The target is an ESAT-6-like protein from Butyrivibrio, and the binder is an 88-residue minibinder.

Target sequence: MGTKIMVDTEKIESVKRQIEEYQRAYQGAYHRLYEIDEELNNTWKGVDSDKFSGQLKEFRGDFDDLDANITSYITFLNSAKKAYDAAQDDITTEAGKLTTDY

Starting binder, the first reference: MSMLEIIIKIQKNKKDKKEELKGDDPEILKELDKISKQYDKLAEKNRKNFEKILKIIKEAEKKGDKPFDDLLKEAEKILKKQEEEKKQ

The two are predicted to dock like this:
């Protein structure tokens, strides 16, 4: 009952927005590296080019794993916000019933 | 702002708001801690991976064996930003 229902959902939303912005930048960064690799393969040949392409291919799973972790954080913040909003709505509805029925 | 800075800000604000946010449900705090620890592990691995790729580019530049200044410079900029913890 106390103040736990009065959680500052605007702060949760603001933090979530910052994490989403970070995620988009991160996704764009590693996707762009693969686009650059594809273009470079037309003009850059040799051992160093093979190493660059090979490392990008090898690390794809790690890039995806971090992206999934960021998604988990966003999903958790959304679920927490939804739970808080639902509890707040229940309190408001009960108050409205008392006023209207009265 | 880097992801690490965002997580630190969340943890700082969580501590400051813990009494107001606390619903006698430590599962929320446990889940946040779990996600944050996993992020630290994965982000460190990624920074090392980006460093390895950047080293390949720098070695090619040292040899004078670079095919395309604009594309390689763009890749280098991306890799340096991802290697750093702070947002540029």
């Amino acid at each position: 009952m106390g103040t736990k229902i009065m959680v500052d959902t605007e702060k949760i939303e603001s933090v979530k927005r910052q994490i989403e912005e970070y995620q988009r930048a991160y996704q764009g960064a590693y996707h762009r590296l693969y686009e650059i690799d594809e273009e470079l393969n037309n003009t850059w040949k040799g051992v160093d080019s093979d190493k660059f392409s090979g490392q990008l291919k090898e690390f794809r799973g790690d890039f995806d794993d971090l992206d999934a972790n960021i998604t988990s954080y966003i999903t958790f913040l959304n679920s927490a916000k939804k739970a808080y909003d639902a509890a707040q709505d229940d309190i408001t509805t009960e108050a409205g019933k008392l006023t209207t029925d009265y | 702002m880097s992801m690490l800075e965002i997580i630190i800000k969340i943890q700082k604000n969580k501590k400051d708001k813990k009494e107001e946010l606390k619903g006698d449900d430590p599962e929320i705090l446990k889940e946040l801690d779990k996600i944050s620890k996993q992020y630290d592990k994965l982000a460190e691995k990624n920074r090392k991976n980006f460093e390895k790729i950047l080293k390949i580019i720098k070695e090619a530049e040292k040899k004078g064996d670079k095919p395309f200044d604009d594309l390689l410079k763009e890749a280098e900029k991306i890799l340096k930003k991802q290697e750093e913890e702070k947002k540029q």

Everything reported here, structures and effects on binding alike, was computed by predicting each complex and judging its interface; nothing was measured in a laboratory.

The first step took the starting design and made one mutation, glutamate 74 to methionine, in the binder's third helix. The glutamate had rested against Arg32 and Ile36 of the target and formed a salt bridge with Arg32. Per the model, the mutation probably impaired recognition of the target, so the starting design remained the reference. Met74 had no lasting contact with the target, and the whole predicted pose shifted. A likely reason is that methionine, being uncharged, could not replace the charge pair with Arg32.

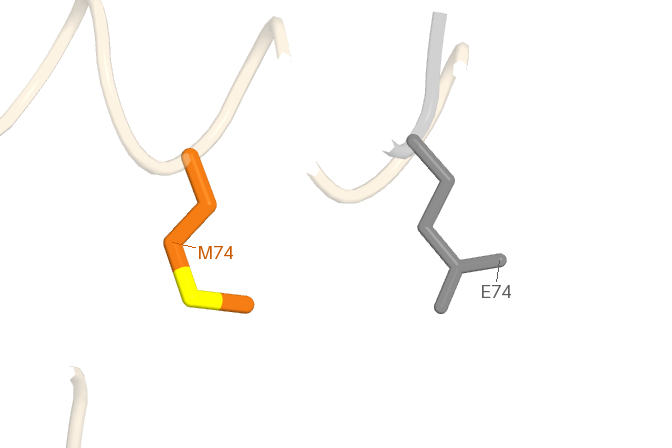
Glutamate 74 to methionine, with the old side chain gray and the new one orange; no target residue, which would be blue, lies close enough to be drawn. Only one of the repeated predictions is pictured each time, with dashes for its possible hydrogen bonds; the text follows the consensus of the predictions, so the two can differ.

The second step returned to the starting design and changed leucine 71 to methionine, one helical turn before Glu74. Leu71 had sat against the target's Ile36 and Leu40. Here is what the mutation did to this binder in the prediction: it lowered affinity, and the reference stayed put. Met71 only grazed the target's Leu33, and the pose shifted again. Both side chains are apolar, so the loss was probably one of fit: the longer, more flexible methionine did not settle where the leucine had.

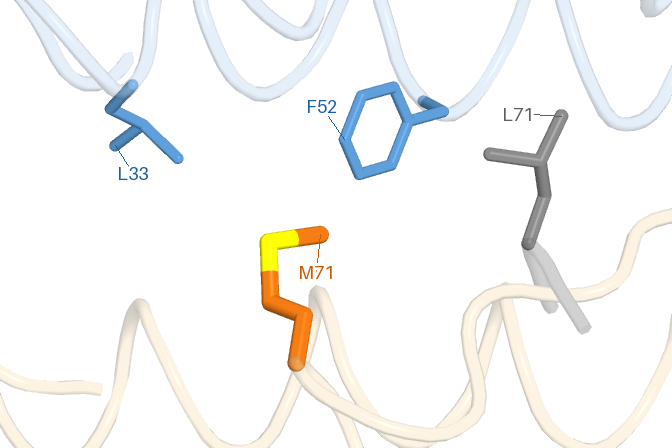
Leucine 71 to methionine, shown with Leu33 and Phe52 of the target.

The third step made two mutations to the starting design: tyrosine 39 to isoleucine, in the middle helix, and leucine 71 to phenylalanine. Tyr39 had hydrogen-bonded to the target's Tyr22 and lain against Leu66, Asn69 and Ile70; Leu71 had its contacts with Ile36 and Leu40. With both applied, contact with the target was predicted to weaken severely, and the reference was kept. Ile39 still touched Asn69 and Ile70, and gained Tyr73, but could not form the tyrosine's hydrogen bond. Phe71 reached only Leu33. The pose moved too, and the pair does not reveal which mutation cost more.

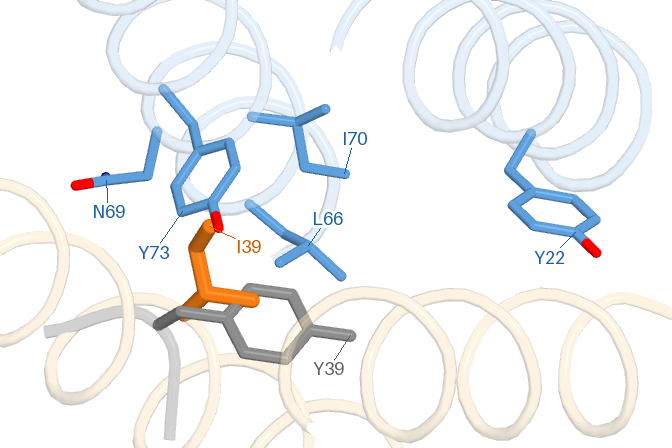
Tyrosine 39 to isoleucine, shown with Tyr22, Leu66, Asn69, Ile70 and Tyr73 of the target.

The fourth step, again on the starting design, combined serine 2 to glutamate with tyrosine 39 to leucine. Ser2, in the loop at the binder's start, had no lasting contact with the target, while Tyr39 had the hydrogen bond and packing just described. The double variant was scored, and the predicted verdict was strongly detrimental; the reference did not change. The model found no arrangement of the complex that it could trust, so there are no new contacts to interpret. Leucine lacks the hydroxyl needed for the bond to Tyr22, which may have contributed, but the glutamate cannot be excluded.

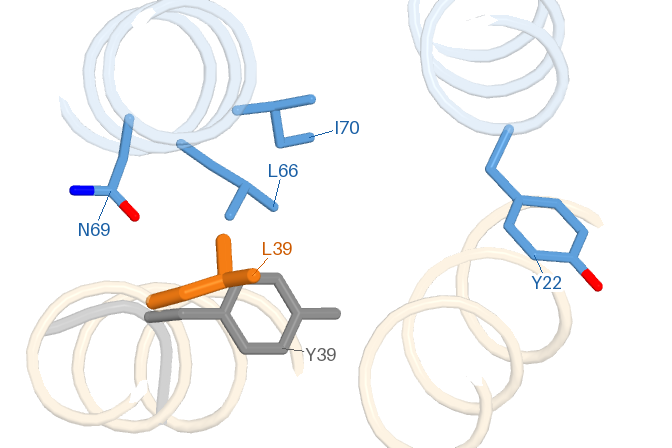
Tyrosine 39 to leucine, shown with Tyr22, Leu66, Asn69 and Ile70 of the target.

The fifth step changed asparagine 13 to glutamine in the first helix of the starting design. Asn13 had hydrogen-bonded to the target's Lys11 and rested against it. Introducing the mutation was predicted to raise binding to the target, so this variant became the new reference. Gln13 hydrogen-bonded to Gln18 instead and lay against Gln18, Ile19 and Tyr22. The extra length of glutamine probably let it keep a polar contact while covering more of the target's surface. Nearby, Tyr39 lost its hydrogen bond to Tyr22, so that bond was evidently not indispensable.

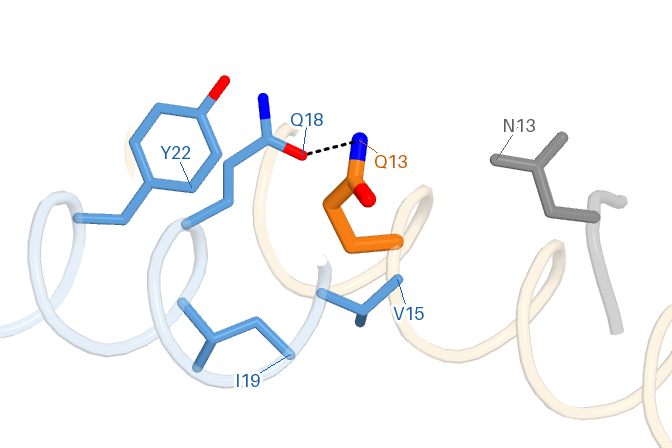
Asparagine 13 to glutamine, shown with Val15, Gln18, Ile19 and Tyr22 of the target.

The sixth step made two mutations to this new reference, both in the third helix: leucine 72 to valine and glutamate 74 to leucine. Leu72 had made only slight contact with the target's Leu40, whereas Glu74 still held its salt bridge with Arg32 and packed against Arg32 and Ile36. The call for the pair was that predicted binding was far down, and the Gln13 design remained the reference. Val72 had no steady contact, and Leu74 touched Glu39 only lightly. Loss of the charge pair with Arg32 is again a plausible cause, though the two mutations were not separated.

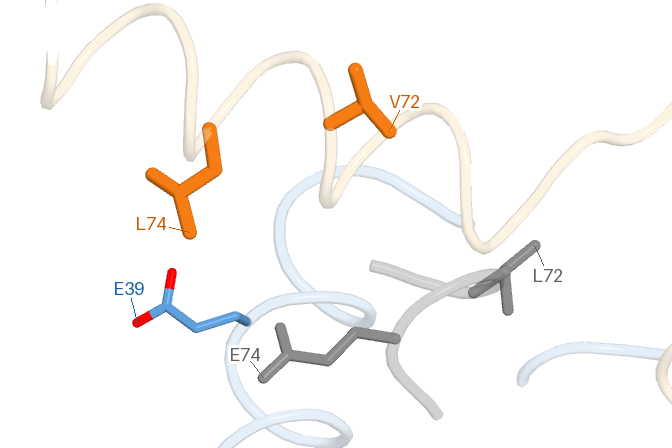
Leucine 72 to valine and glutamate 74 to leucine, shown with Glu39 of the target.

The seventh step put two arginines into the Gln13 design: lysine 14 to arginine and leucine 42 to arginine. Lys14, in the first helix, had hydrogen-bonded to the target's Asn69 and lain along Tyr73; Leu42, in the middle helix, had packed against Asp65, Leu66 and Asn69. Per the model, the pair probably impaired recognition of the target, and the reference held. Arg14 kept both of its predecessor's contacts. Arg42 hydrogen-bonded to the backbone of Asp65 but lost Asn69. One possible reason is that a large charged group suited the space beside Leu66 less well than leucine did.

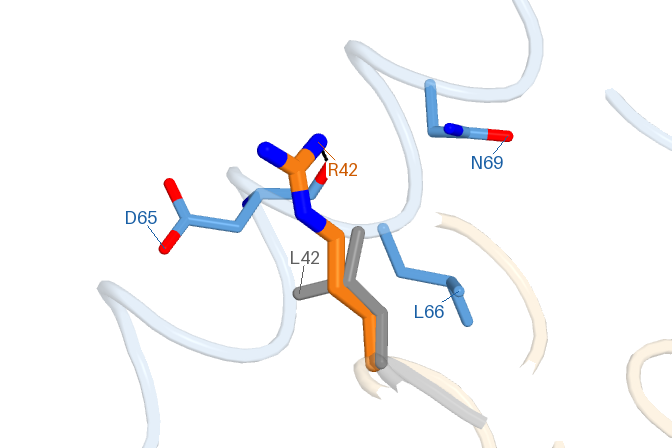
Leucine 42 to arginine, shown with Asp65, Leu66 and Asn69 of the target.

The eighth step, also on the Gln13 design, paired lysine 14 to isoleucine with aspartate 25 to asparagine. Lys14 had the contacts with Asn69 and Tyr73 just described; Asp25, in the loop between the first two helices, had only brushed the target's Tyr84. Here is what the pair did to this binder, as computed: it raised affinity, and the double variant became the reference. Ile14 gave up the hydrogen bond to Asn69 but stayed against Tyr73, and Asn25 touched Tyr84 as lightly as before. An apolar side chain probably suits the aromatic face of Tyr73, but the gain belongs to the pair, since neither mutation was tried alone.

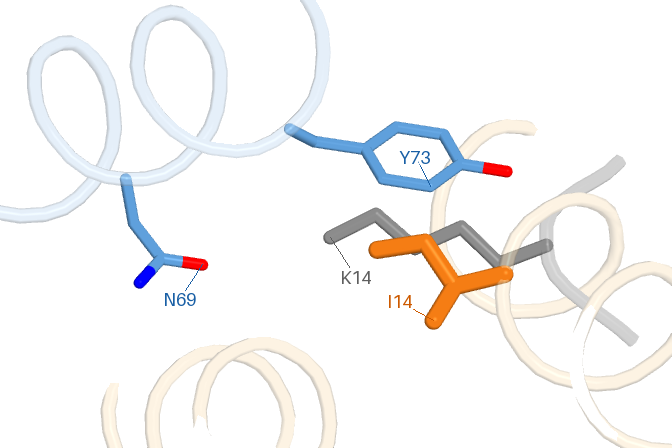
Lysine 14 to isoleucine, shown with Asn69 and Tyr73 of the target.

The ninth step applied tyrosine 39 to lysine and leucine 42 to valine to the updated reference. Tyr39 now lay against the target's Leu66 and Asn69, and Leu42 against Asp65, Leu66 and Asn69. When both were applied, predicted contact with the target weakened drastically, and the reference was retained. No dependable pose emerged, so the new contacts are unknown. Lysine brings a charge to a largely apolar spot and valine is smaller than leucine; either could have hurt.

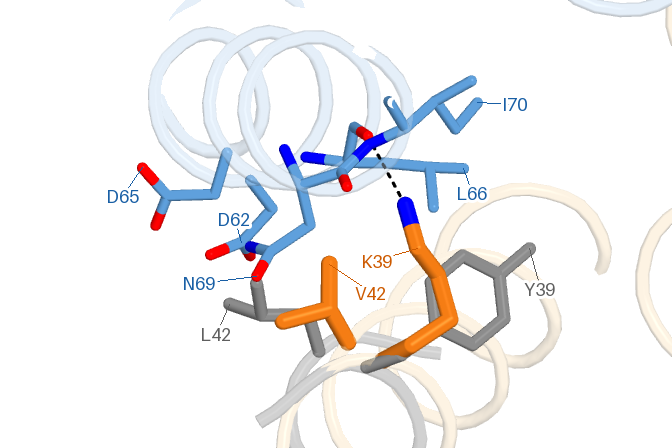
Tyrosine 39 to lysine and leucine 42 to valine, shown with Asp62, Asp65, Leu66, Asn69 and Ile70 of the target.

The tenth step changed phenylalanine 50 to methionine, further along the middle helix, where the phenylalanine had rested against the target's Phe63. The variant was scored, and the predicted verdict was inconsequential, so the reference was unchanged. Met50 still lay against Phe63, which suggests that this spot needs an apolar side chain but not necessarily an aromatic one.

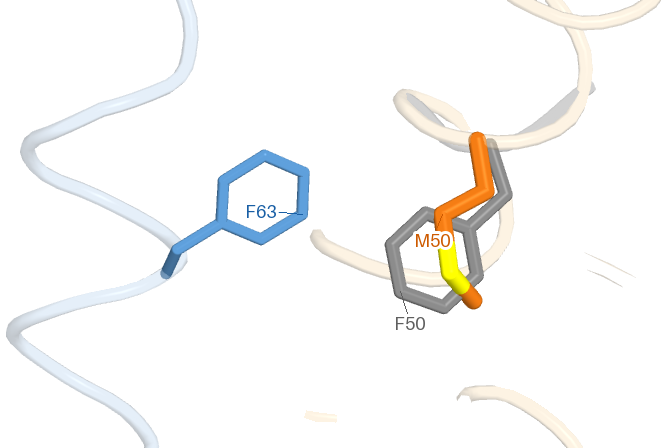
Phenylalanine 50 to methionine, shown with Phe63 of the target.

The eleventh step joined lysine 17 to leucine, in the first helix, with glutamate 59 to aspartate, in the middle one. Lys17 had lain against the target's Leu77, and Glu59 had no steady contact. Introducing the pair was predicted to leave binding to the target intact, and the reference was not replaced. Leu17 moved its contact to Tyr73, while Asp59 remained without a partner. Swapping one apolar neighbor for another may explain the small effect.

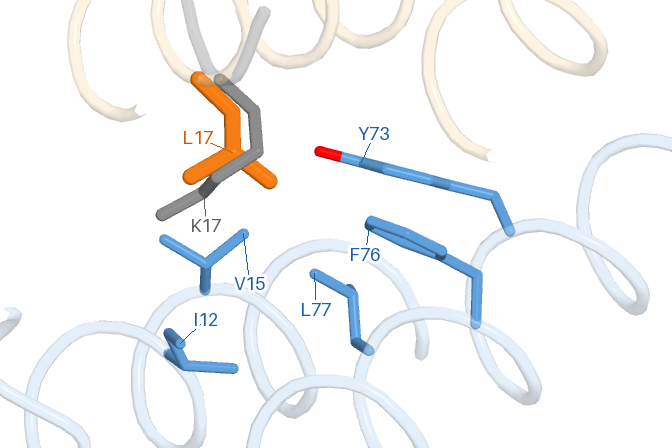
Lysine 17 to leucine, shown with Ile12, Val15, Tyr73, Phe76 and Leu77 of the target.

The twelfth step changed lysine 52 to serine in the middle helix. The lysine had lain against the target's Phe59. The call was that predicted binding was flat, and the same reference carried on. Ser52 kept the contact with Phe59 and added a hydrogen bond to Gln55, which may have made up for its smaller size.

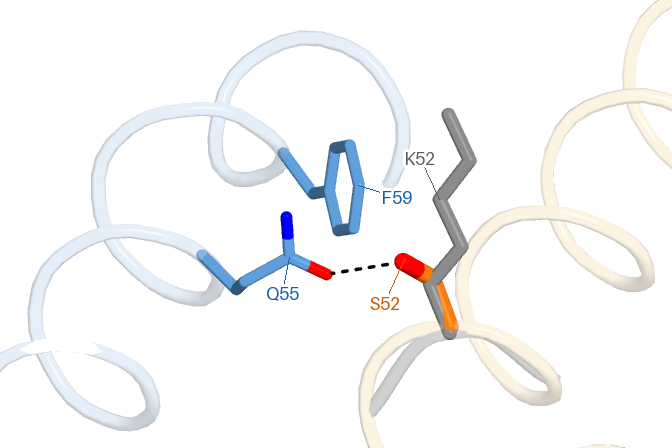
Lysine 52 to serine, shown with Gln55 and Phe59 of the target.

The thirteenth step combined glutamate 31 to tyrosine with lysine 52 to isoleucine. Glu31 had rested against the target's Phe76, and Lys52 against Phe59. Per the model, the pair probably left recognition of the target intact, and the reference stayed. Tyr31 kept Phe76, and Ile52 touched Gln55 as well as Phe59. With the original contacts preserved, little change is unsurprising.

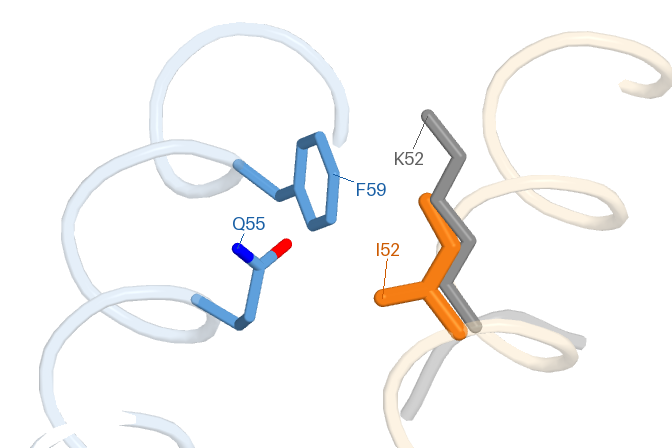
Lysine 52 to isoleucine, shown with Gln55 and Phe59 of the target.

The fourteenth step returned to position 39, changing tyrosine to methionine and nothing else. The tyrosine had lain against the target's Leu66 and Asn69. Here is what the mutation did to this binder in the prediction: it kept affinity unchanged, and the reference stood. Met39 held both contacts and added Ile70. A long, apolar side chain is apparently enough here, even without an aromatic ring or hydroxyl.

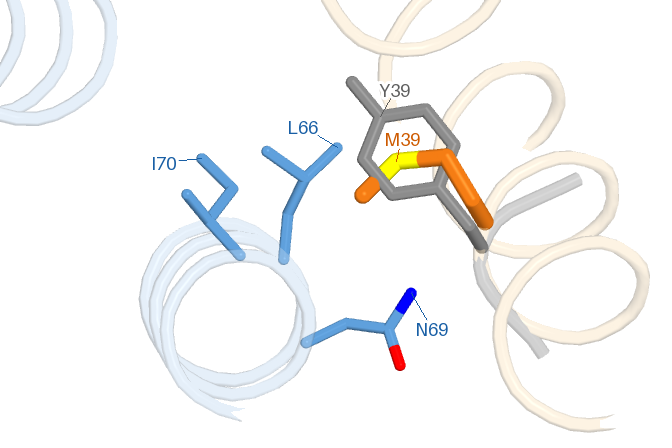
Tyrosine 39 to methionine, shown with Leu66, Asn69 and Ile70 of the target.

The fifteenth step changed alanine 75 to leucine in the third helix, where the alanine had sat against the target's Ile36 and Phe52. With the mutation applied, predicted contact with the target persisted essentially unchanged in strength, and the reference was kept. Leu75 held Phe52 but not Ile36, and neighboring residues rearranged. The added bulk probably gained nothing because it displaced contacts as well as making them.

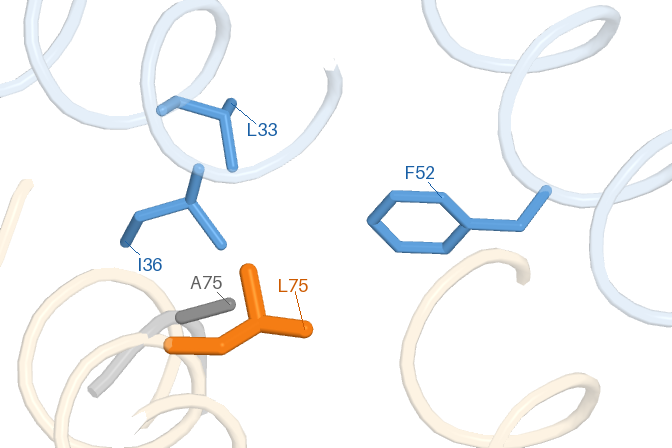
Alanine 75 to leucine, shown with Leu33, Ile36 and Phe52 of the target.

The sixteenth step changed glutamine 13 to histidine. Gln13 had hydrogen-bonded to the target's Gln18 and packed against Ile19, while its backbone hydrogen-bonded to Tyr73. The variant was scored, and the predicted verdict was inconsequential; the reference did not move. His13 kept the bond to Gln18 and the contact with Ile19, though the backbone bond was gone. Like glutamine, histidine is polar and can hydrogen-bond, which probably explains the tie.

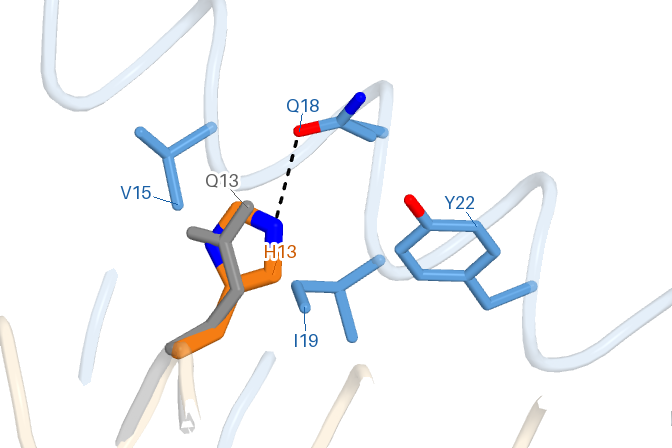
Glutamine 13 to histidine, shown with Val15, Gln18, Ile19 and Tyr22 of the target.

The seventeenth step paired methionine 3 to tyrosine, in the first helix, with leucine 72 to phenylalanine, in the third. Met3 had nestled among the target's Tyr26, Ala29 and Tyr30, and Leu72 had lain against Leu40 and Trp44. Introducing the pair was predicted to lower binding to the target, and the reference survived. Tyr3 kept only Tyr26, and Phe72 only Leu40. The bulkier, more rigid rings probably fitted less well, but the two effects cannot be told apart.

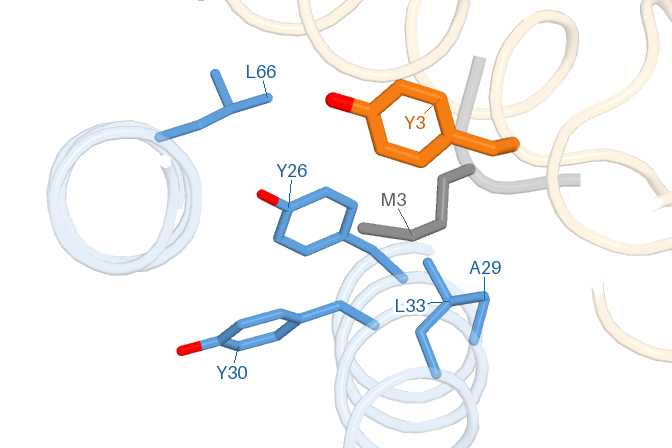
Methionine 3 to tyrosine, shown with Tyr26, Ala29, Tyr30, Leu33 and Leu66 of the target.

The eighteenth step changed leucine 71 to proline, in the third helix. The leucine had packed against the target's Ile36, Glu39 and Leu40. The call was that predicted binding was down, and the reference again remained. Pro71 only skimmed Ile36, and Glu74 lost its salt bridge with Arg32. Proline tends to disrupt helices, which may account for both losses.

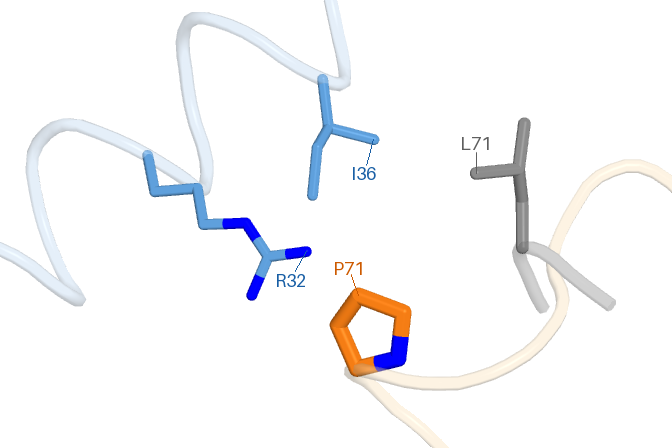
Leucine 71 to proline, shown with Arg32 and Ile36 of the target.

The best design overall was therefore the one from the eighth step, carrying asparagine 13 to glutamine, lysine 14 to isoleucine and aspartate 25 to asparagine. It was predicted to bind far better than the starting design.

Final binder: MSMLEIIIKIQKQIKDKKEELKGDNPEILKELDKISKQYDKLAEKNRKNFEKILKIIKEAEKKGDKPFDDLLKEAEKILKKQEEEKKQ

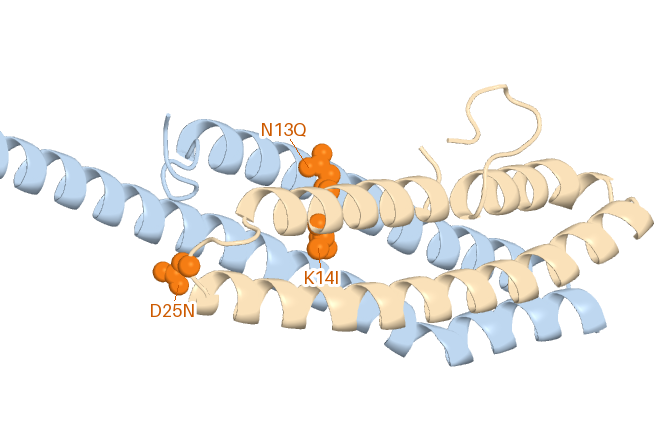
The whole final complex, with the target pale blue, the binder pale orange and the side chains that differ from the start shown as orange spheres.

Taken together, the predictions favor a binder that matches this target's largely apolar helical surface and places polar groups only where they find partners. In the first helix, position 13 favors a polar side chain long enough to reach the target's Gln18: glutamine improved on asparagine, and histidine matched it. Position 14 seems to favor an apolar residue against Tyr73, although that evidence came with a second mutation. Met3 is best left alone, with the same caution.

In the middle helix, position 39 wants a side chain that covers Leu66 and Asn69. Tyrosine and methionine both served; isoleucine, leucine and lysine appeared only in pairs that fared far worse, so their own share of the blame is uncertain. Leu42 also looks worth keeping, though its replacements were never tested alone. Position 50 accepts phenylalanine or methionine against Phe63, and position 52 is tolerant. Lys45 and Lys63 form salt bridges with the target's Asp62 and Asp48, but neither was tested.

In the third helix, the clearest advice is to keep Leu71, against Ile36 and Leu40, and Glu74, paired with Arg32. Each lost predicted binding when changed alone, and no replacement tried at either position helped. What to avoid, then, is removing the charge opposite Arg32, putting a helix breaker at position 71, or assuming that a larger side chain will make better contact.